Substitutions in a minibinder against ribosomal protein HS6-type

The target was ribosomal protein HS6-type from Eubacteriales.

Target sequence: MKAGKLVSGELGCEKAIKSGKASLVIVAEDASANTKKKFMDSCGFYRISFCVFGEKEKLGKFLGKGVRSVIAVTDKNFSGRLIRLIEETKQSTGVG

Starting binder sequence: SQRDEDSLKLIVGYARYLLAGPRGRLRVVRRVARLVVSRELPLNRVAVVAGVAEPDFARQIRRVARRELRAKQ

Computed backbone of the complex, before any changes:
């Protein structure tokens, strides 16, 4: 059975992290500092890849939903592709 | 699910769009437009993100996709 490949929202992403389903967590650039820290720390603890990328409104629109500060990608293939692209974006804009 | 895949394809396309910078963005637009033409990505999903992503991004995708659909007739 092909399960979903995305989870969004703080509670859903927390569950995906703790259950080991999340392969990549993306927090919006304009999310609160508290949200960024919470998911950075949780991903570090559970050894899940973590990126800050995009904006809340755009992430929501890509999912066909309302504003989303955090999403979790549960598909390893898409996770690997996004990790590489996002890291390249940061390197092309120089050292942050 | 297919809806999740559509969402991920849009996110990938947007990341590529940002990475390409001003000079490479038309190539990225054409890549996403081809997904629409081949029915791998629904046009209505692209249209939803139009006003949020970039002033021209979704407008250019729609324009290129329509042109390519006409060329295939």
């Amino acid at each position: 059975m092909k399960a979903g490949k995305l989870v969004s929202g703080e509670l859903g992403c927390e569950k995906a992290i703790k259950s080991g389903k999340a392969s990549l967590v993306i927090v919006a650039e304009d999310a609160s500092a508290n949200t960024k820290k919470k998911f950075m720390d949780s991903c570090g603890f559970y050894r899940i890849s973590f990126c800050v990328f995009g904006e809340k409104e755009k992430l929501g629109k890509f999912l066909g939903k309302g504003v989303r500060s955090v999403i979790a990608v549960t598909d390893k293939n898409f996770s690997g592709r996004l990790i590489r692209l996002i890291e390249e974006t940061k390197q092309s804009t120089g050292v942050g | 699910s297919q809806r999740d895949e559509d969402s991920l394809k849009l996110i990938v396309g947007y990341a590529r769009y940002l990475l390409a910078g001003p000079r490479g963005r038309l190539r990225v637009v054409r890549r996403v437009a081809r997904l629409v033409v081949s029915r791998e990505l629904p046009l209505n999903r692209v249209a939803v993100v139009a006003g949020v992503a970039e002033p021209d991004f979704a407008r250019q995708i729609r324009r290129v996709a329509r042109r390519e659909l006409r060329a295939k007739q």

Every structure and binding outcome described here was computed, and none was measured.

1. The starting design served as the first baseline, and its helix 1 received D4L and E5Q. D4 had hydrogen-bonded to the backbone of target K5 and L6, while E5 had formed a salt bridge with target K5 and touched F78. The variant was predicted to bind far more weakly and could not be placed reliably on the target. Leucine has no side-chain hydrogen-bonding group and glutamine has no charge, so two polar anchors were probably lost together.

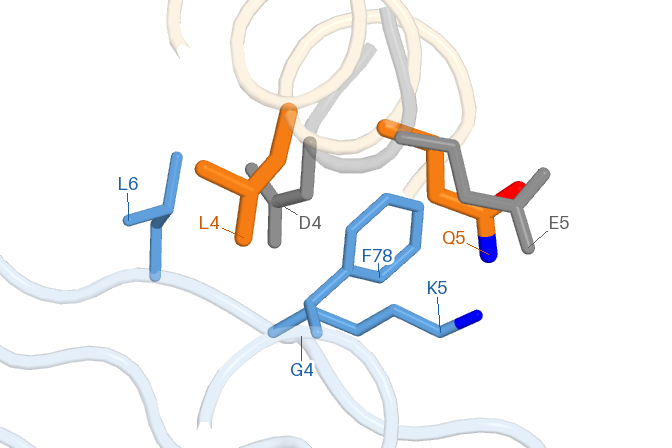
D4L and E5Q laid onto the baseline pose, with old side chains gray, new ones orange, and target G4, K5, L6 and F78 blue. In every panel, a dashed line is a polar contact in that particular model; the text counts only contacts that most of the models share.

2. L8F in helix 1 was paired with V48Y in a binder loop. L8 had rested against target K5, V73 and F78, whereas V48 only grazed target K61. Computed binding went down sharply, leaving no dependable model of the contacts. Either aromatic ring may have been too bulky for its surroundings.

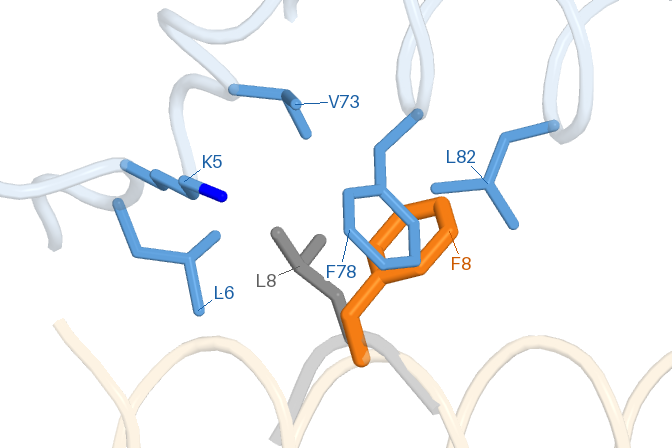
L8F laid onto the baseline pose, near target K5, V73 and F78.

3. R3L and I11V both altered helix 1. R3 had no steady partner, while I11 lay against target F62 and L82. The variant greatly underperformed in silico, and its placement was uncertain. Valine is one carbon smaller than isoleucine and may have left a hydrophobic gap, although R3L could also have contributed.

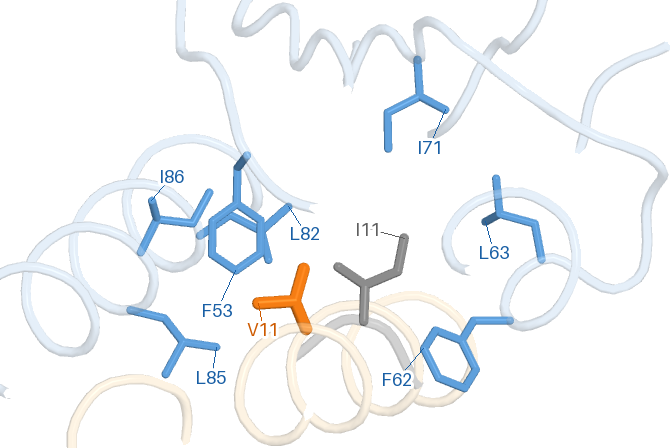
I11V among target F53, F62, L63, I71 and L82.

4. This step combined D4E and R16W. Binder D4 had held the backbone of target K5 and L6, and R16 had touched target L85 close to the like charge of R81. The pair was predicted to weaken binding greatly, and no clear binding mode emerged. Glutamate kept the charge, but its extra length may have spoiled the hydrogen-bond geometry, or tryptophan may have been too large.

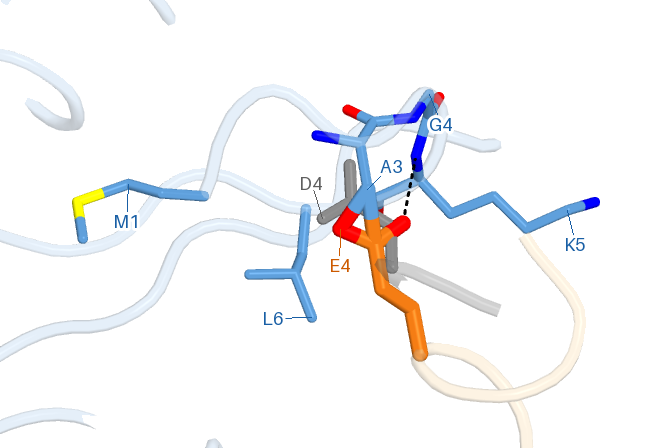
D4E beside target A3, G4, K5 and L6.

5. S7N and Y14A were made in helix 1. S7 had hydrogen-bonded to the backbone of target F62 and touched L63, while Y14 lay against target F53, K58 and F62. Computed binding went down steeply, and the new contacts could not be assigned. Removing a ring from between two target phenylalanines was a plausible cause, though its effect was not separated from that of S7N.

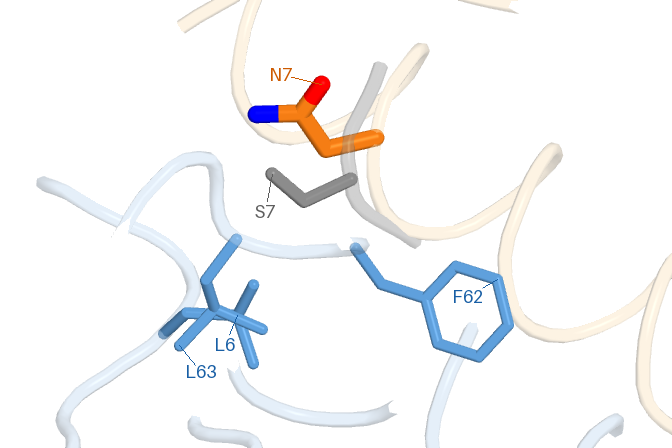
S7N laid onto the baseline pose, with target L6, F62 and L63.

6. L8F was next combined with A15T. Binder L8 had contacted target K5, V73 and F78, and A15 had sat against target F53 and L85. The variant was predicted to bind much more weakly, with no trustworthy placement. Both substitutions added bulk at existing contacts, where there may have been little spare room.

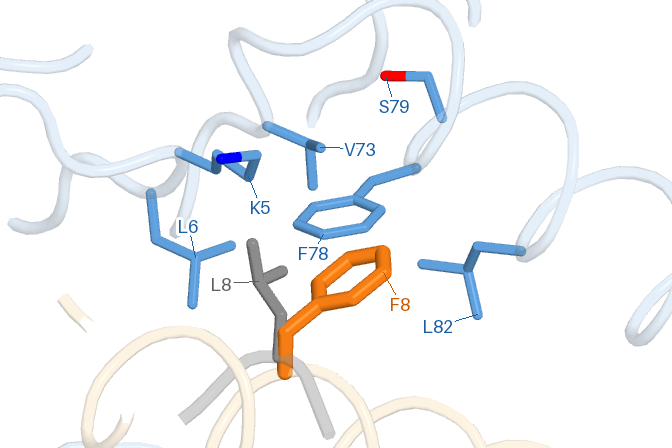
L8F surrounded by target K5, L6, V73, F78 and L82.

7. L8P and I11Q replaced two hydrophobic residues of helix 1, which between them had touched target K5, V73, F78, F62 and L82. The variant underperformed in silico by a wide margin, and its position on the target was unresolved. Proline probably disturbed the helix, and glutamine would have brought a polar amide into a nonpolar patch.

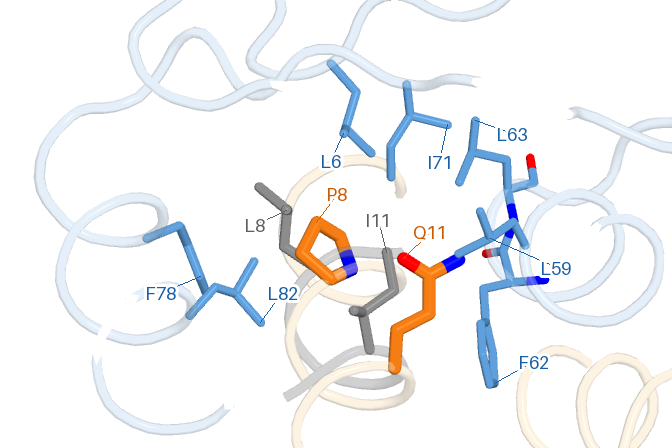
L8P and I11Q laid onto the baseline pose, near target L6, F62, F78 and L82.

8. A50H and V52S changed a binder loop. A50 had no steady target contact, and V52 had leaned on target K58 and K61. The variant was predicted to bind far more tightly, and both substitutions entered the baseline. H50 only brushed target E57, and S52 had no lasting partner. Elsewhere, binder Y14 gained hydrogen bonds to target E55 and K58, and binder R45 gained one to the backbone of target L63. Binder K9 and V49 lost their contacts with target F78 and F62, respectively. The new side chains' own contacts did not explain the gain, which may have come from the loop settling differently.

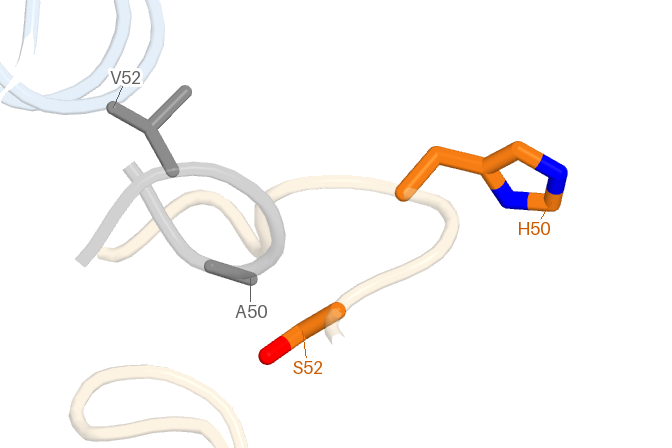
A50H and V52S, with the old binder laid onto the new pose and no target residue near enough to draw.

9. R3L and A15D were introduced into helix 1. In the new baseline, R3 hydrogen-bonded to the backbone of target L63 and G64, while A15 touched target F53 and L85 and made a backbone hydrogen bond to T89. Computed binding went down drastically, and no reliable complex was obtained. Burying a carboxylate against hydrophobic side chains was probably costly, as losing the arginine's hydrogen bonds may also have been.

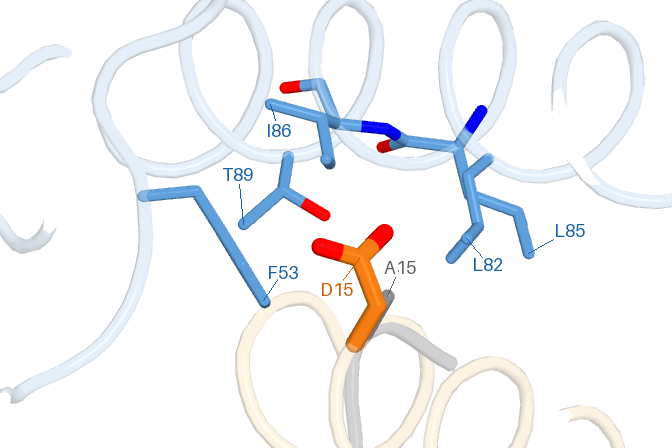
A15D laid onto the baseline pose, facing target F53, L85 and T89.

10. R16I in helix 1 accompanied H50N in the loop. R16 had lain against target L85, and H50 had made glancing contact with target E57. These substitutions were predicted to weaken binding severely, leaving the interface undefined. Isoleucine, which branches near the backbone, may have suited the helix poorly, or asparagine may have shifted the loop.

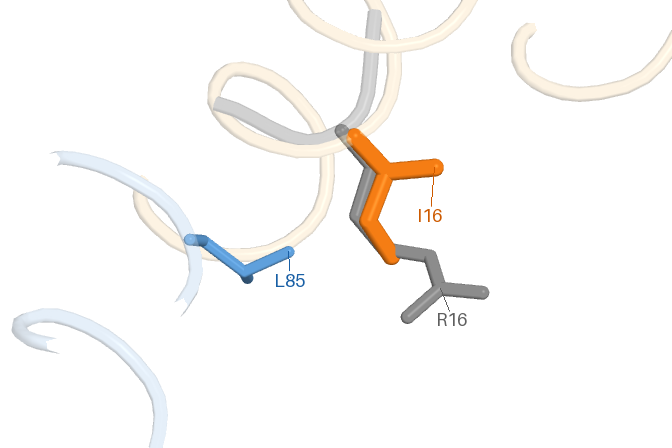
R16I laid onto the baseline pose, next to target L85.

11. This step made L8R and L10F in helix 1. L8 had nestled among target K5, L6, V73 and F78, and L10 had touched target F62. The variant was predicted to bind far more weakly and found no convincing position. Arginine would have put a positive charge in a largely hydrophobic site beside a lysine, and the added ring may have crowded target F62.

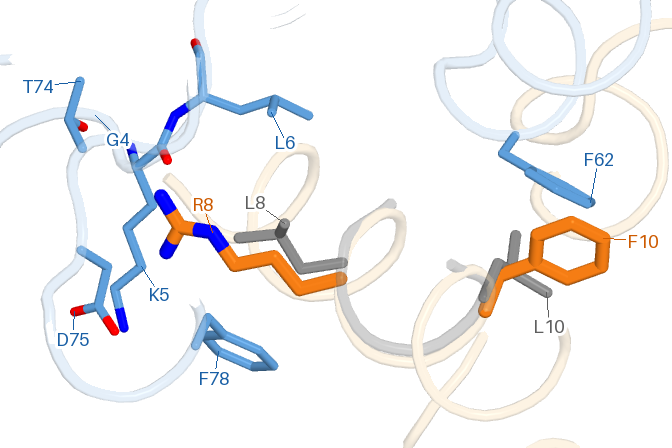
L8R and L10F laid onto the baseline pose, with target K5, L6, F62 and F78.

12. L8H was paired with L18M. Binder L8 had occupied the site around target V73 and F78, while L18, farther along helix 1, had met target F53. The variant heavily underperformed in silico, with contacts too uncertain to read. Methionine is usually a mild replacement for leucine, so the polar, rigid histidine was the likelier cause.

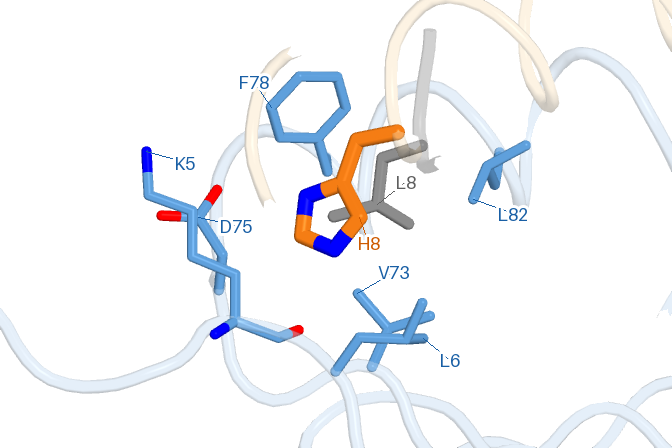
L8H laid onto the baseline pose, among target K5, L6, V73 and F78.

13. D4S in helix 1 came with A47L in the loop. D4 had hydrogen-bonded to the backbone of target K5 and L6, and A47 had touched target K61. Computed binding went down markedly, and the binder's orientation was left in doubt. Serine may have been too short to reach the target backbone, or leucine too large for the loop's contact.

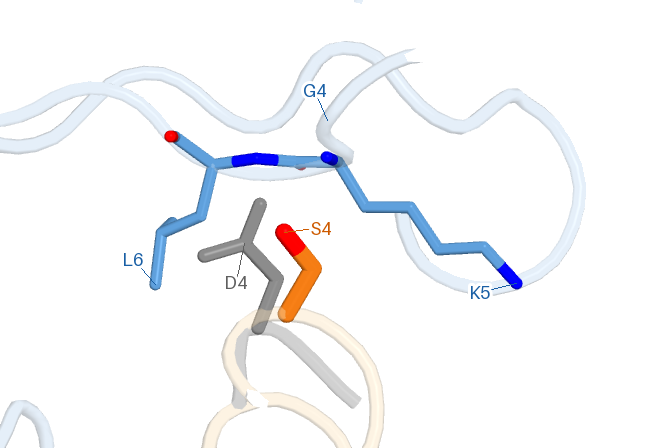
D4S laid onto the baseline pose, beside target G4, K5 and L6.

14. R16E and R39E reversed two binder charges. R16 in helix 1 had touched target L85, while R39 in helix 2 had no steady target contact. The pair was predicted to strengthen binding, and both were carried into the baseline. E16 kept the contact with target L85 and formed a salt bridge with R81, whereas E39 still had no partner. Binder K9 regained target F78, and the hydrogen bond from binder R45 to the target backbone at L63 moved to K61. Binder I11 lost target L82, and Y14 lost its bond to target E55. Turning repulsion into attraction at target R81 was the likeliest explanation, although R39E may have helped through overall charge.

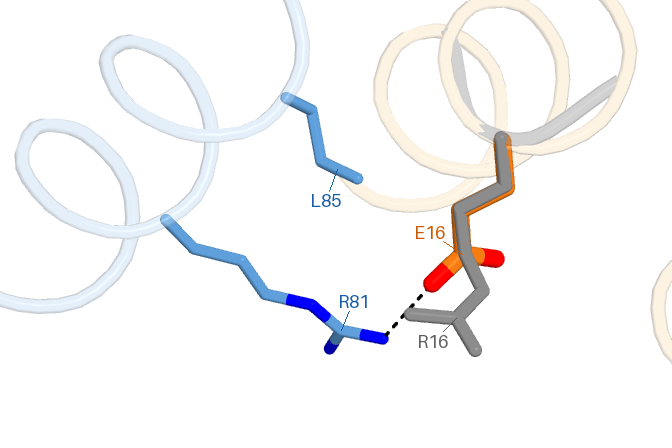
R16E with target R81 and L85.

15. R23A in helix 2 was combined with R45F in the loop. R23 had no persistent partner, while R45 had hydrogen-bonded to the backbone of target K61 and F62 and lain along L63 and G64. The variant was predicted to bind much more weakly. A23 made no steady contact, and F45 only skimmed target K61, F62 and G64. Binder V49 also lost target E57 and K58, and binder L19 lost target T89. A phenyl ring cannot replace arginine's hydrogen bonds, so the loop had probably lost an anchor.

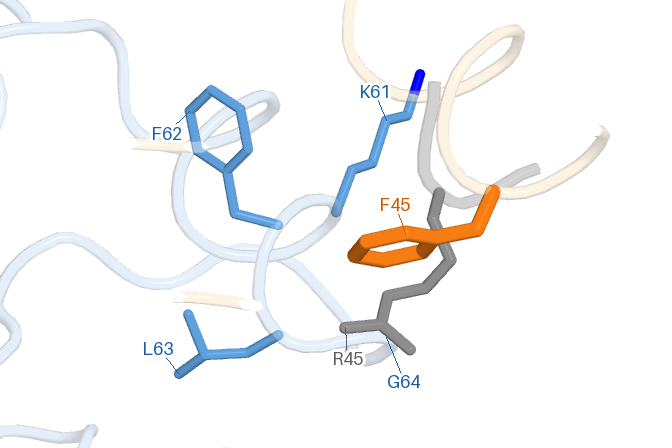
R45F alongside target K61, F62, L63 and G64.

16. D4E and L10G were made together in helix 1. D4 had engaged the backbone of target K5 and L6, and L10 had rested on target F62. The variant greatly underperformed in silico and yielded no credible arrangement. The longer acid may have fitted poorly, while glycine removed a hydrophobic side chain and probably loosened the helix.

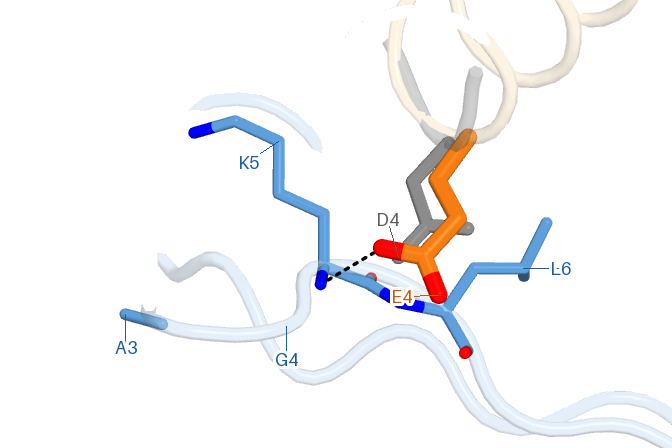
D4E near target A3, G4, K5 and L6.

17. L10G was paired with V12I. Binder L10 had touched target F62, and V12 had contacted target F78, R81 and L82. Computed binding went down sharply. G10 scarcely reached target F62, while I12 kept valine's contacts and added target L85. Binder R45 lost its hydrogen bond to target K61 and its contacts with L63 and G64. Losing the leucine probably outweighed the added contact, although crowding by isoleucine could not be excluded.

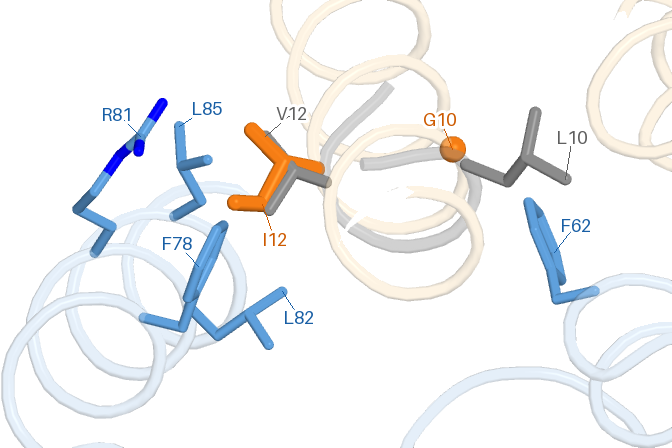
L10G and V12I with target F62, F78, R81, L82 and L85.

The best design overall came from step 14 and carried R16E, R39E, A50H and V52S. It was predicted to bind far more tightly than the starting design, and its interface was modelled with confidence.

Final binder sequence: SQRDEDSLKLIVGYAEYLLAGPRGRLRVVRRVARLVVSEELPLNRVAVVHGSAEPDFARQIRRVARRELRAKQ

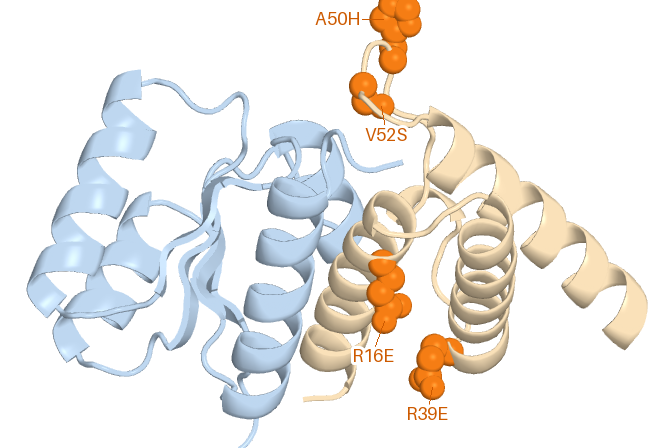
The whole final complex, with the target pale blue, the binder pale orange, and the side chains from R16E, R39E, A50H and V52S as orange spheres.

Because substitutions always came in pairs, the preferences of single positions remained inferences. The predictions favored a binder whose helix 1 offered a closely fitted nonpolar face: L8 and V12 against target F78, L10 and I11 against target F62, and aromatic Y14, small A15 and L18 against target F53. Around that face they favored aspartate at binder position 4 for the backbone of target K5 and L6, glutamates at 5 and 16 opposite target K5 and R81, and arginine at 45 for the backbone of target K61 and F62. Binder H50 and S52 were favored together despite little direct contact. The predictions argued against rings or polar groups at binder position 8, larger side chains at 15, trimming of 10, 11 or 14, proline or glycine within helix 1, and replacement of the hydrogen-bonding residues at 4 and 45.